Mutations in an antibody Fv designed against a bacteriocin immunity protein

The target was the bacteriocin immunity protein from Lactiplantibacillus: MTTTAADLLQAIDTAYNDAEIQAEPELKERLMTAAKQLGDKKDYHKVAAELSQALKYWGMAHLHGPKALDAVYEATIEASRGLAYQKPYSTPKKA

The starting Fv, numbered sequentially along each chain, was: VH: QVQLVQSGAEVKKPGASVKVSCKAFGYTFTDHYIHWVRQAPGQGLEWVGWIDPNLDLTNYAQKFQGRVTMTRDTSISTAYMELSRLRSDDTAVYYCARHRRFRGGFNIWGQGTMVTVSS VL: DIQMTQSPSSVSASVGDRVTIACRASESISKYLNWYQQRPGKAPQLLIYAASSLQSGVPSRFSGSGSGTDFTLTINSLQPEDFATYYCQQSKKLPATFGGGTKLEIK

The two are predicted to dock like this:
């Protein structure tokens, strides 16, 4: 099953309105940016891939996060699986 | 069956390094975080750091910055912790533990690896 | 760093007793508190996450409660296998920090 751009946007909107996510400024900003990119008709596979990576990095800074992240994270993983999507580039590792 | 299996006990001299391994079984290794936690004899639990095996990203407790390196080899589902410039107060059992992304606690632990640092 | 204080440091009880262990955080951690059991010579095992959520496979005689700074682990009807050391751990922010432990001994 392939997540469409509309399905991804719905998942982002649901997460954005979650009270725990509203208390996390970086999560709000990342979700808002992704929603604006989808509204601007950017490639939704790329938007999904970039958002999923941002959420993974956020998770490495926090031991526990909002439950609402589960659904939006899964939506980004599903949406990034589309037709042969390739990541833009590797992020440098930090020690 | 989900489990983490650690390498065997080590005896080291002060100033040496130790590298402990933690092999994962029964789950997709890159889907979960791996934490390292130590316990000195008769003492409580102390968090050393963690790794996201998918991104190969780490975060260490300040106390260990500059002395610890956490790595992984995804082809054999194994995480590693290397601690350098050992001193006697590094003597402890070192555990690896699995943690689901974003939520939950450390739900699967390795059996522990005793590291003894003595002259 | 968030300091975690457990009390009591040890408790003696009999099989069948009800035991309560307290954990206090130096600042609010919302509900982001886990409990672990460690039997002698064994690795810790997760009992409770998010203050009150029972980990899969953990007997229902274990329960957790609390939010903010004050948290409680309750063990109803102690069994022989429950004599162990219990640790709380905050999971709100890095670094992860543990309480000093509570040793539950047979009376």
């Amino acid at each position: 099953m392939t997540t469409t751009a509309a399905d991804l946007l719905q998942a982002i909107d649901t997460a954005y309105n979650d009270a725990e996510i509203q208390a996390e400024p970086e999560l709000k900003e990342r979700l808002m940016t992704a929603a604006k990119q989808l509204g601007d008709k950017k490639d939704y596979h790329k938007v999904a891939a970039e958002l999923s990576q941002a959420l993974k990095y956020w998770g490495m800074a926090h031991l526990h996060g909002p439950k609402a992240l589960d659904a939006v994270y899964e939506a980004t993983i599903e949406a990034s699986r589309g037709l042969a999507y390739q990541k833009p580039y590797s992020t440098p590792k930090k020690a | 069956q989900v489990q983490l299996v650690q390498s065997g006990a080590e005896v080291k001299k002060p100033g040496a390094s130790v590298k402990v391994s933690c092999k994962a079984f029964g789950y997709t290794f890159t889907d979960h975080y791996i934490h390292w936690v130590r316990q000195a004899p008769g003492q409580g639990l102390e968090w050393v750091g963690w790794i996201d095996p998918n991104l190969d990203l780490t975060n260490y407790a300040q106390k260990f910055q500059g002395r610890v390196t956490m790595t992984r080899d995804t082809s054999i589902s194994t995480a590693y912790m290397e601690l350098s410039r050992l001193r006697s107060d590094d003597t402890a059992v070192y555990y690896c533990a699995r943690h689901r992304r974003f939520r939950g606690g450390f739900n699967i632990w390795g059996q522990g690896t005793m590291v003894t640092v003595s002259s | 760093d968030i300091q975690m204080t457990q009390s009591p440091s040890s408790v003696s009880a009999s099989v069948g007793d009800r035991v309560t262990i307290a954990c206090r955080a130096s600042e609010s951690i919302s509900k982001y508190l886990n409990w672990y059991q460690q039997r002698p010579g064994k690795a810790p095992q997760l009992l409770i996450y998010a203050a009150s959520s029972l980990q899969s496979g953990v007997p229902s005689r274990f329960s957790g409660s609390g939010s903010g700074t004050d948290f409680t682990l309750t063990i109803n009807s102690l069994q022989p296998e429950d004599f162990a050391t219990y640790y709380c751990q905050q999971s709100k922010k890095l670094p992860a920090t543990f309480g000093g432990g509570t040793k539950l001994e047979i009376k």

All structures and binding outcomes described here were computed, and none was measured.

1. The first trial made heavy H99Q in CDR-H3, where histidine had rested against target L63 and hydrogen-bonded to its backbone. With this mutation, the binder was expected to bind more tightly than the starting design, and the variant became the parent for the next trial. Glutamine kept the hydrogen bond but gave up the packing, suggesting that a flexible polar side chain suited this target loop better than a ring.

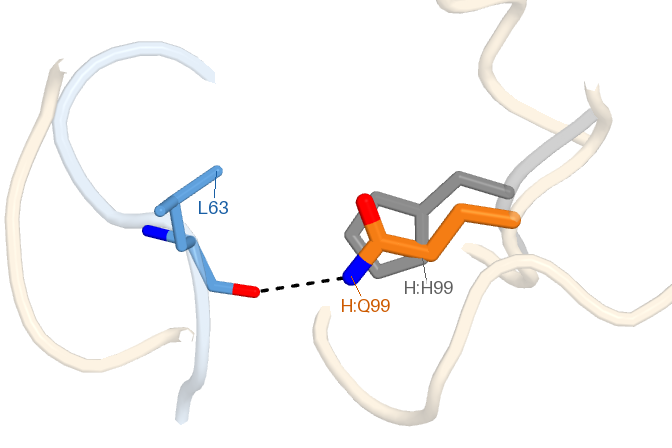
Heavy H99Q beside target L63, with the old side chain gray, the new one orange and the target blue. The close-ups each come from a single predicted structure, whose polar contacts are dashed; the description keeps to bonds found in a majority of the models.

2. Heavy R103Q replaced a CDR-H3 arginine that lay against target H64 and K67 and formed a salt bridge with target D70. The variant showed far poorer predicted binding than the parent and was discarded. It could not be placed reliably on the target, plausibly because the shorter, neutral glutamine could not replace the charge pairing.

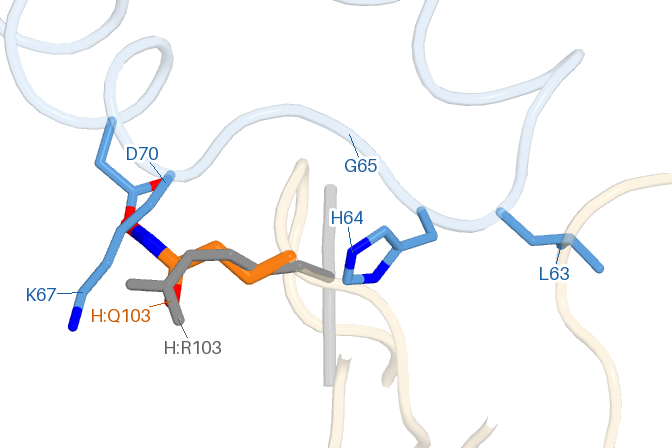
Heavy R103Q with target H64, K67 and D70.

3. Light A96F changed a CDR-L3 alanine that touched target L63. This form was predicted to grip the target much less tightly, so alanine stayed. No dependable binding geometry emerged. The space beside target L63 probably accommodated a methyl group but not a phenyl ring.

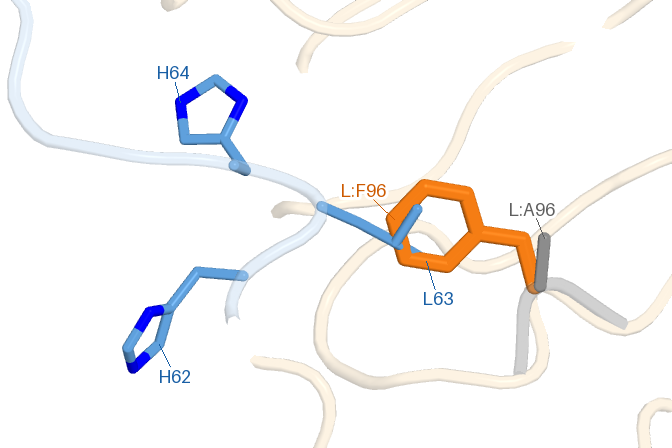
Light A96F laid onto the parent's pose, with target H62, L63 and H64.

4. The binder was altered by heavy G104L, at a CDR-H3 glycine that only grazed target H64. Its modelled grip was thereby greatly loosened, and the parent was kept. The variant's position on the target was uncertain. Leucine may have crowded the interface or disfavored a backbone conformation accessible to glycine.

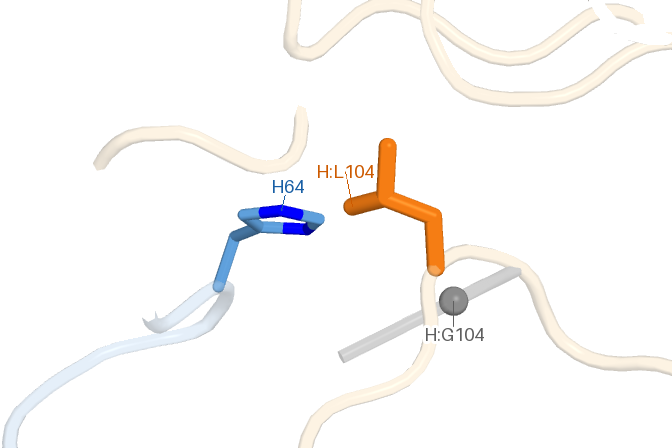
Heavy G104L superimposed on the parent's pose, with target H64.

5. Light L94F replaced a CDR-L3 leucine nestled against target A61 and L63. The variant's predicted affinity sank far below the parent's, and it was dropped. No trustworthy arrangement of the complex was found. Since both side chains are hydrophobic, the likelier difficulty was the ring's size and flat shape.

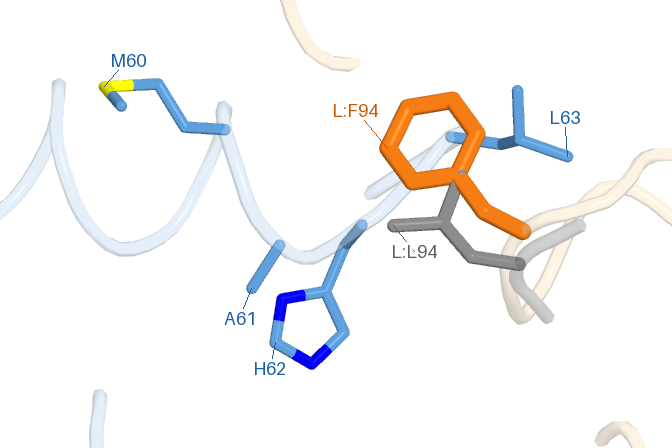
Light L94F with target M60, A61, H62 and L63.

6. Light K31F changed a CDR-L1 lysine that had no persistent contact with the target. The computed effect was a looser hold, and lysine was retained. Phenylalanine just brushed target E20, while light A96 lost its contact with target L63. The mutation may have shifted the light chain without offering much in return.

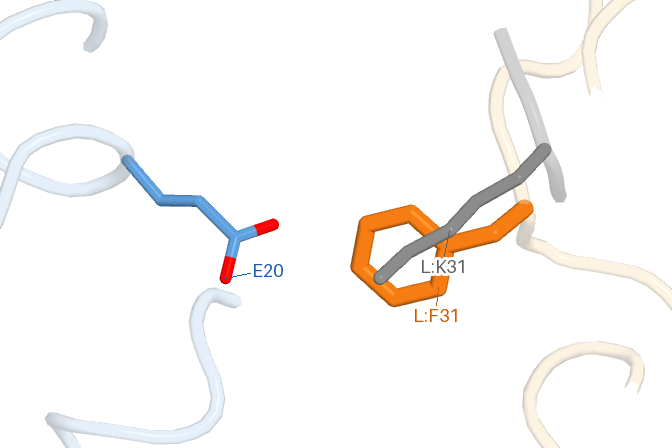
Light K31F with target E20.

7. Light K31N put asparagine in place of the same lysine, which lacked a steady partner on the target. With this mutation, the binder was expected to bind much less tightly, and the parent stood. The bound geometry was unresolved, so contacts did not explain the loss. Both substitutions here removed a positive charge, which might have provided longer-range attraction to target E20.

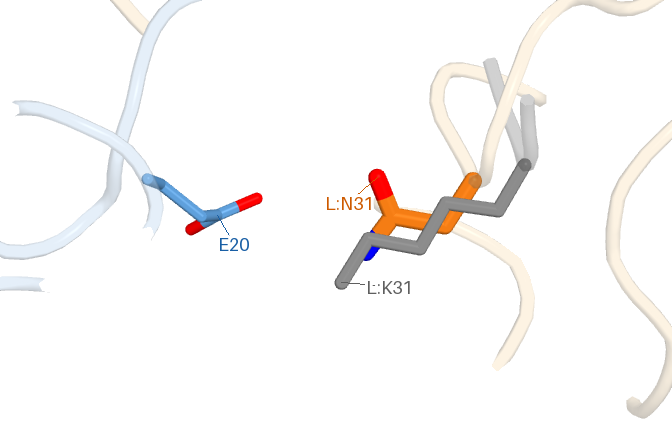
Light K31N with target E20.

8. Heavy N54D changed a CDR-H2 asparagine that hydrogen-bonded to target K56. The variant showed better predicted binding and became the parent, carrying heavy H99Q/N54D. Aspartate formed a salt bridge with that lysine, and heavy R101 gained a hydrogen bond to target Y73. The benefit probably came from adding a complementary charge with almost no change in size.

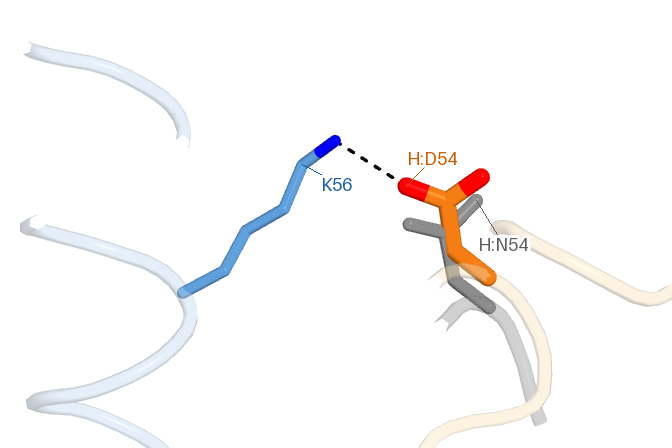
Heavy N54D with target K56.

9. Heavy D52R replaced a CDR-H2 aspartate that sat against target M60. This form was predicted to grip the target far less tightly and was set aside. It settled into no reliable pose. Arginine may have been too long for the site, and its charge may have repelled nearby target K56.

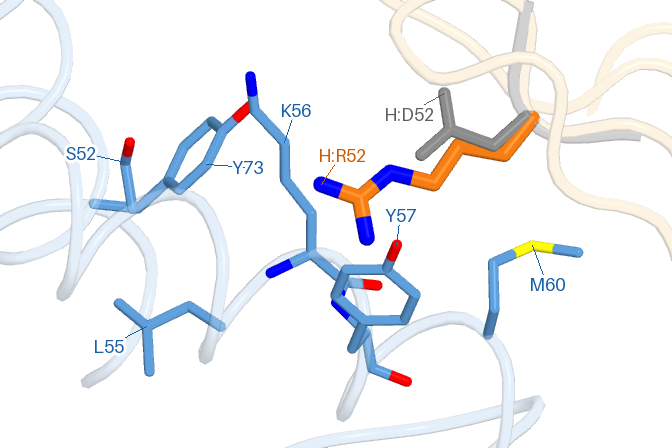
Heavy D52R laid onto the parent's pose, with target K56, Y57 and M60.

10. The binder was altered by light K93L, at a CDR-L3 lysine in marginal contact with target L63. Its computed grip was loosened, and the mutation was not kept. Leucine touched the same residue just as faintly, so the contacts left the result unexplained.

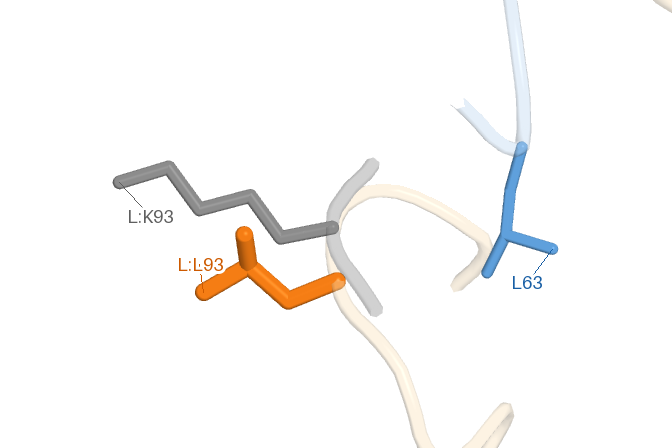
Light K93L with target L63.

11. Heavy Y33F removed the hydroxyl from a CDR-H1 tyrosine that leaned on target M60. Predicted affinity fell below the parent's, and tyrosine stayed. Phenylalanine still met target M60 and also reached target G59, so lost packing did not account for the decline. The hydroxyl may have helped organize its polar surroundings.

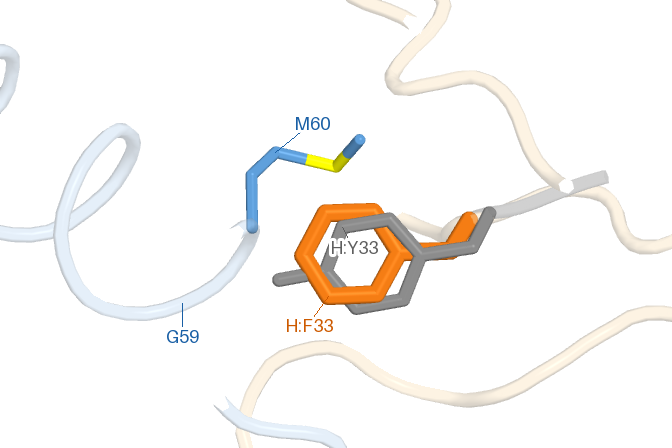
Heavy Y33F with target G59 and M60.

12. Heavy Q99Y changed the CDR-H3 glutamine that hydrogen-bonded to the backbone of target L63. The modelled effect was a much looser hold, and glutamine was retained. Tyrosine preserved the bond and added packing against that leucine. Heavy Y33 gained a hydrogen bond to the backbone of target K56 and heavy F102 reached target W58, but heavy D52 lost contact with target M60. Together with the first trial, this suggested that a ring here strained the fit despite the added contacts.

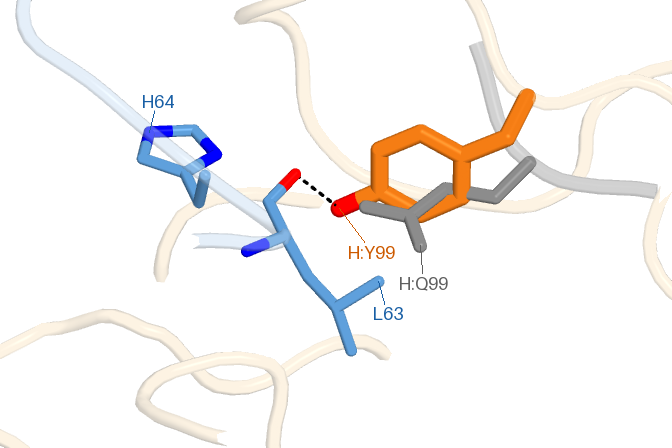
Heavy Q99Y with target L63 and H64.

13. Light A96F was made on the parent that now included heavy N54D, in which the CDR-L3 alanine still touched target L63. With this mutation, the binder was expected to bind far less tightly, and it was again rejected. Once more no credible pose resulted, reinforcing the inference that the site had little spare room.

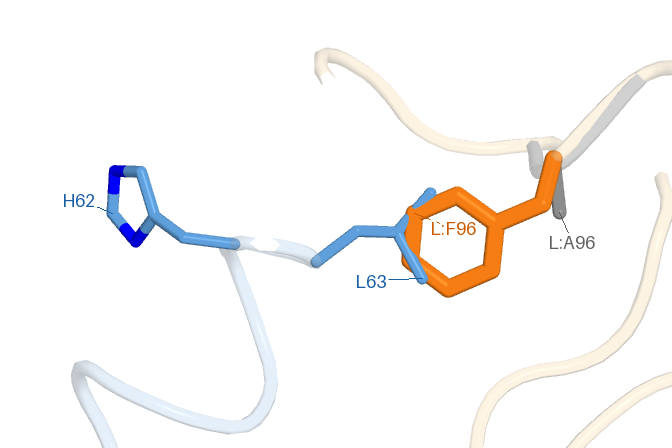
Light A96F superimposed on the parent's pose, with target H62 and L63.

14. Heavy N59Y replaced a CDR-H2 asparagine that hydrogen-bonded to the backbone of target M60. The variant showed essentially unchanged predicted binding and did not displace the parent. Tyrosine lost the bond and merely skimmed the methionine, implying that the bond contributed little or that its loss was offset.

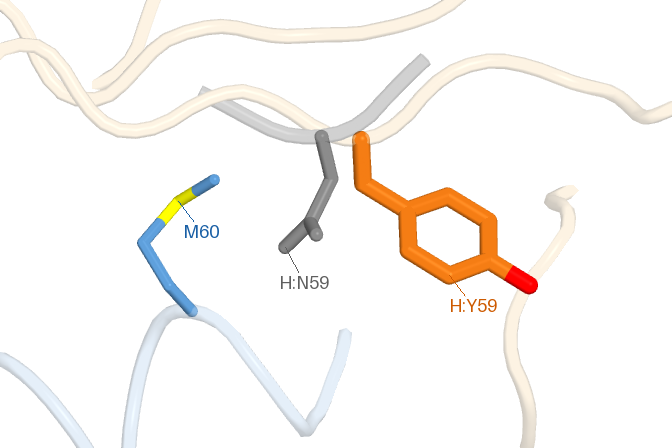
Heavy N59Y with target M60.

15. Light Y32L changed a CDR-L1 tyrosine that rested against target H64. This form was predicted to grip the target more tightly and became the parent, retaining both heavy-chain mutations. Leucine packed against the same histidine, so no new contact explained the gain. The smaller aliphatic side chain may have fitted more easily beside the target loop.

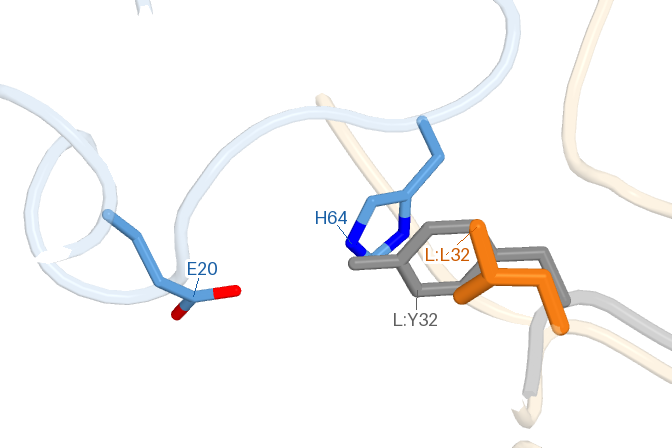
Light Y32L with target E20 and H64.

16. The binder was altered by heavy D52W, at the CDR-H2 aspartate adjoining target M60. Its predicted grip was sharply loosened, and aspartate stayed. The complex could not be modelled with confidence. Because neutral tryptophan and cationic arginine fared alike, excess bulk or loss of the negative charge was a likelier common cause than repulsion.

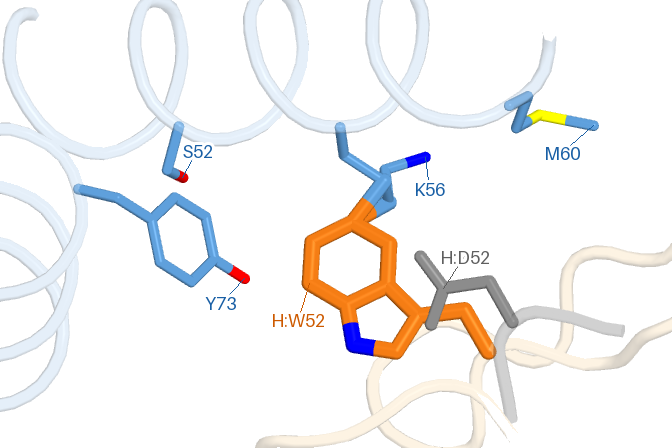
Heavy D52W laid onto the parent's pose, with target S52, K56, M60 and Y73.

17. Heavy F102T replaced a CDR-H3 phenylalanine that lay among target L55, G59, L69 and Y73 and shared a main-chain hydrogen bond with target G65. Predicted affinity sank far below the parent's, and the variant was discarded. Threonine contacted target P66, L69, D70 and Y73 and hydrogen-bonded to D70, but the links to target L55, G59 and G65 disappeared. Heavy W50 gained contact with target G59, heavy R103 left target H64, and heavy R101 pressed against the like-charged target K56. The small polar residue probably could not fill the hydrophobic site, allowing the loop to shift unfavorably.

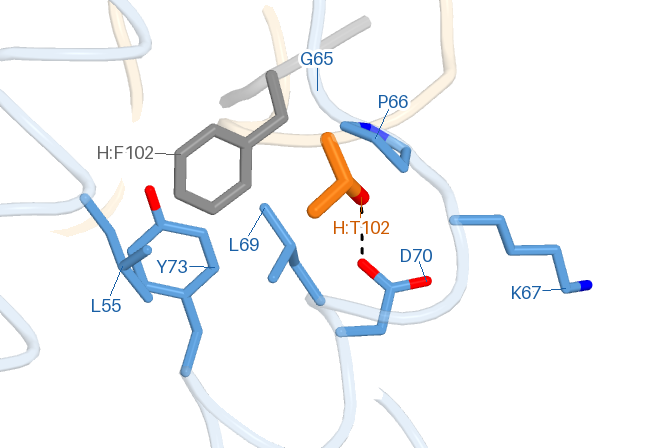
Heavy F102T with target L55, G65, P66, L69, D70 and Y73.

The best design combined heavy H99Q/N54D with light Y32L. Its interface was modelled with confidence, and it was predicted to bind far better than the starting Fv.

Its sequence was: VH: QVQLVQSGAEVKKPGASVKVSCKAFGYTFTDHYIHWVRQAPGQGLEWVGWIDPDLDLTNYAQKFQGRVTMTRDTSISTAYMELSRLRSDDTAVYYCARQRRFRGGFNIWGQGTMVTVSS VL: DIQMTQSPSSVSASVGDRVTIACRASESISKLLNWYQQRPGKAPQLLIYAASSLQSGVPSRFSGSGSGTDFTLTINSLQPEDFATYYCQQSKKLPATFGGGTKLEIK

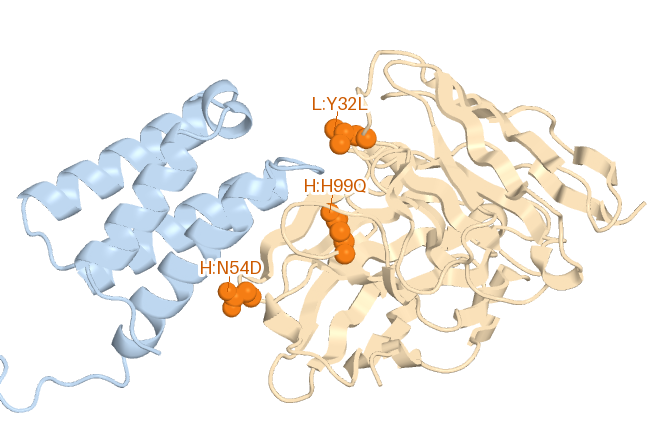
The final complex, with the target pale blue, the binder pale orange and side chains differing from the start as orange spheres.

Overall, the predictions favored a binder that fitted closely around the target's H62–G65 loop and engaged the flanking helices. On the helices, they favored a large hydrophobic ring at heavy 102, reaching target L55, G59, L69 and Y73. They also favored complementary charges, with arginine at heavy 103 facing target D70 and aspartate at heavy 54 facing target K56. Beside target M60, tyrosine was preferred at heavy 33 and the small, acidic aspartate at heavy 52, while heavy 59 tolerated either asparagine or tyrosine. Heavy W50, L55, L57, R100 and R101 also lined the interface, but their preferences were untested.

Around the target loop, the predictions favored modest side chains: glutamine at heavy 99 to bond with the backbone of target L63, leucine at light 94 and alanine at light 96 to pack against that residue, and leucine at light 32 and glycine at heavy 104 beside target H64. They argued against adding bulk at heavy 52, 99 or 104 or at light 94 or 96, and against replacing the lysines at light 31 and 93, even though these made little direct contact with the target.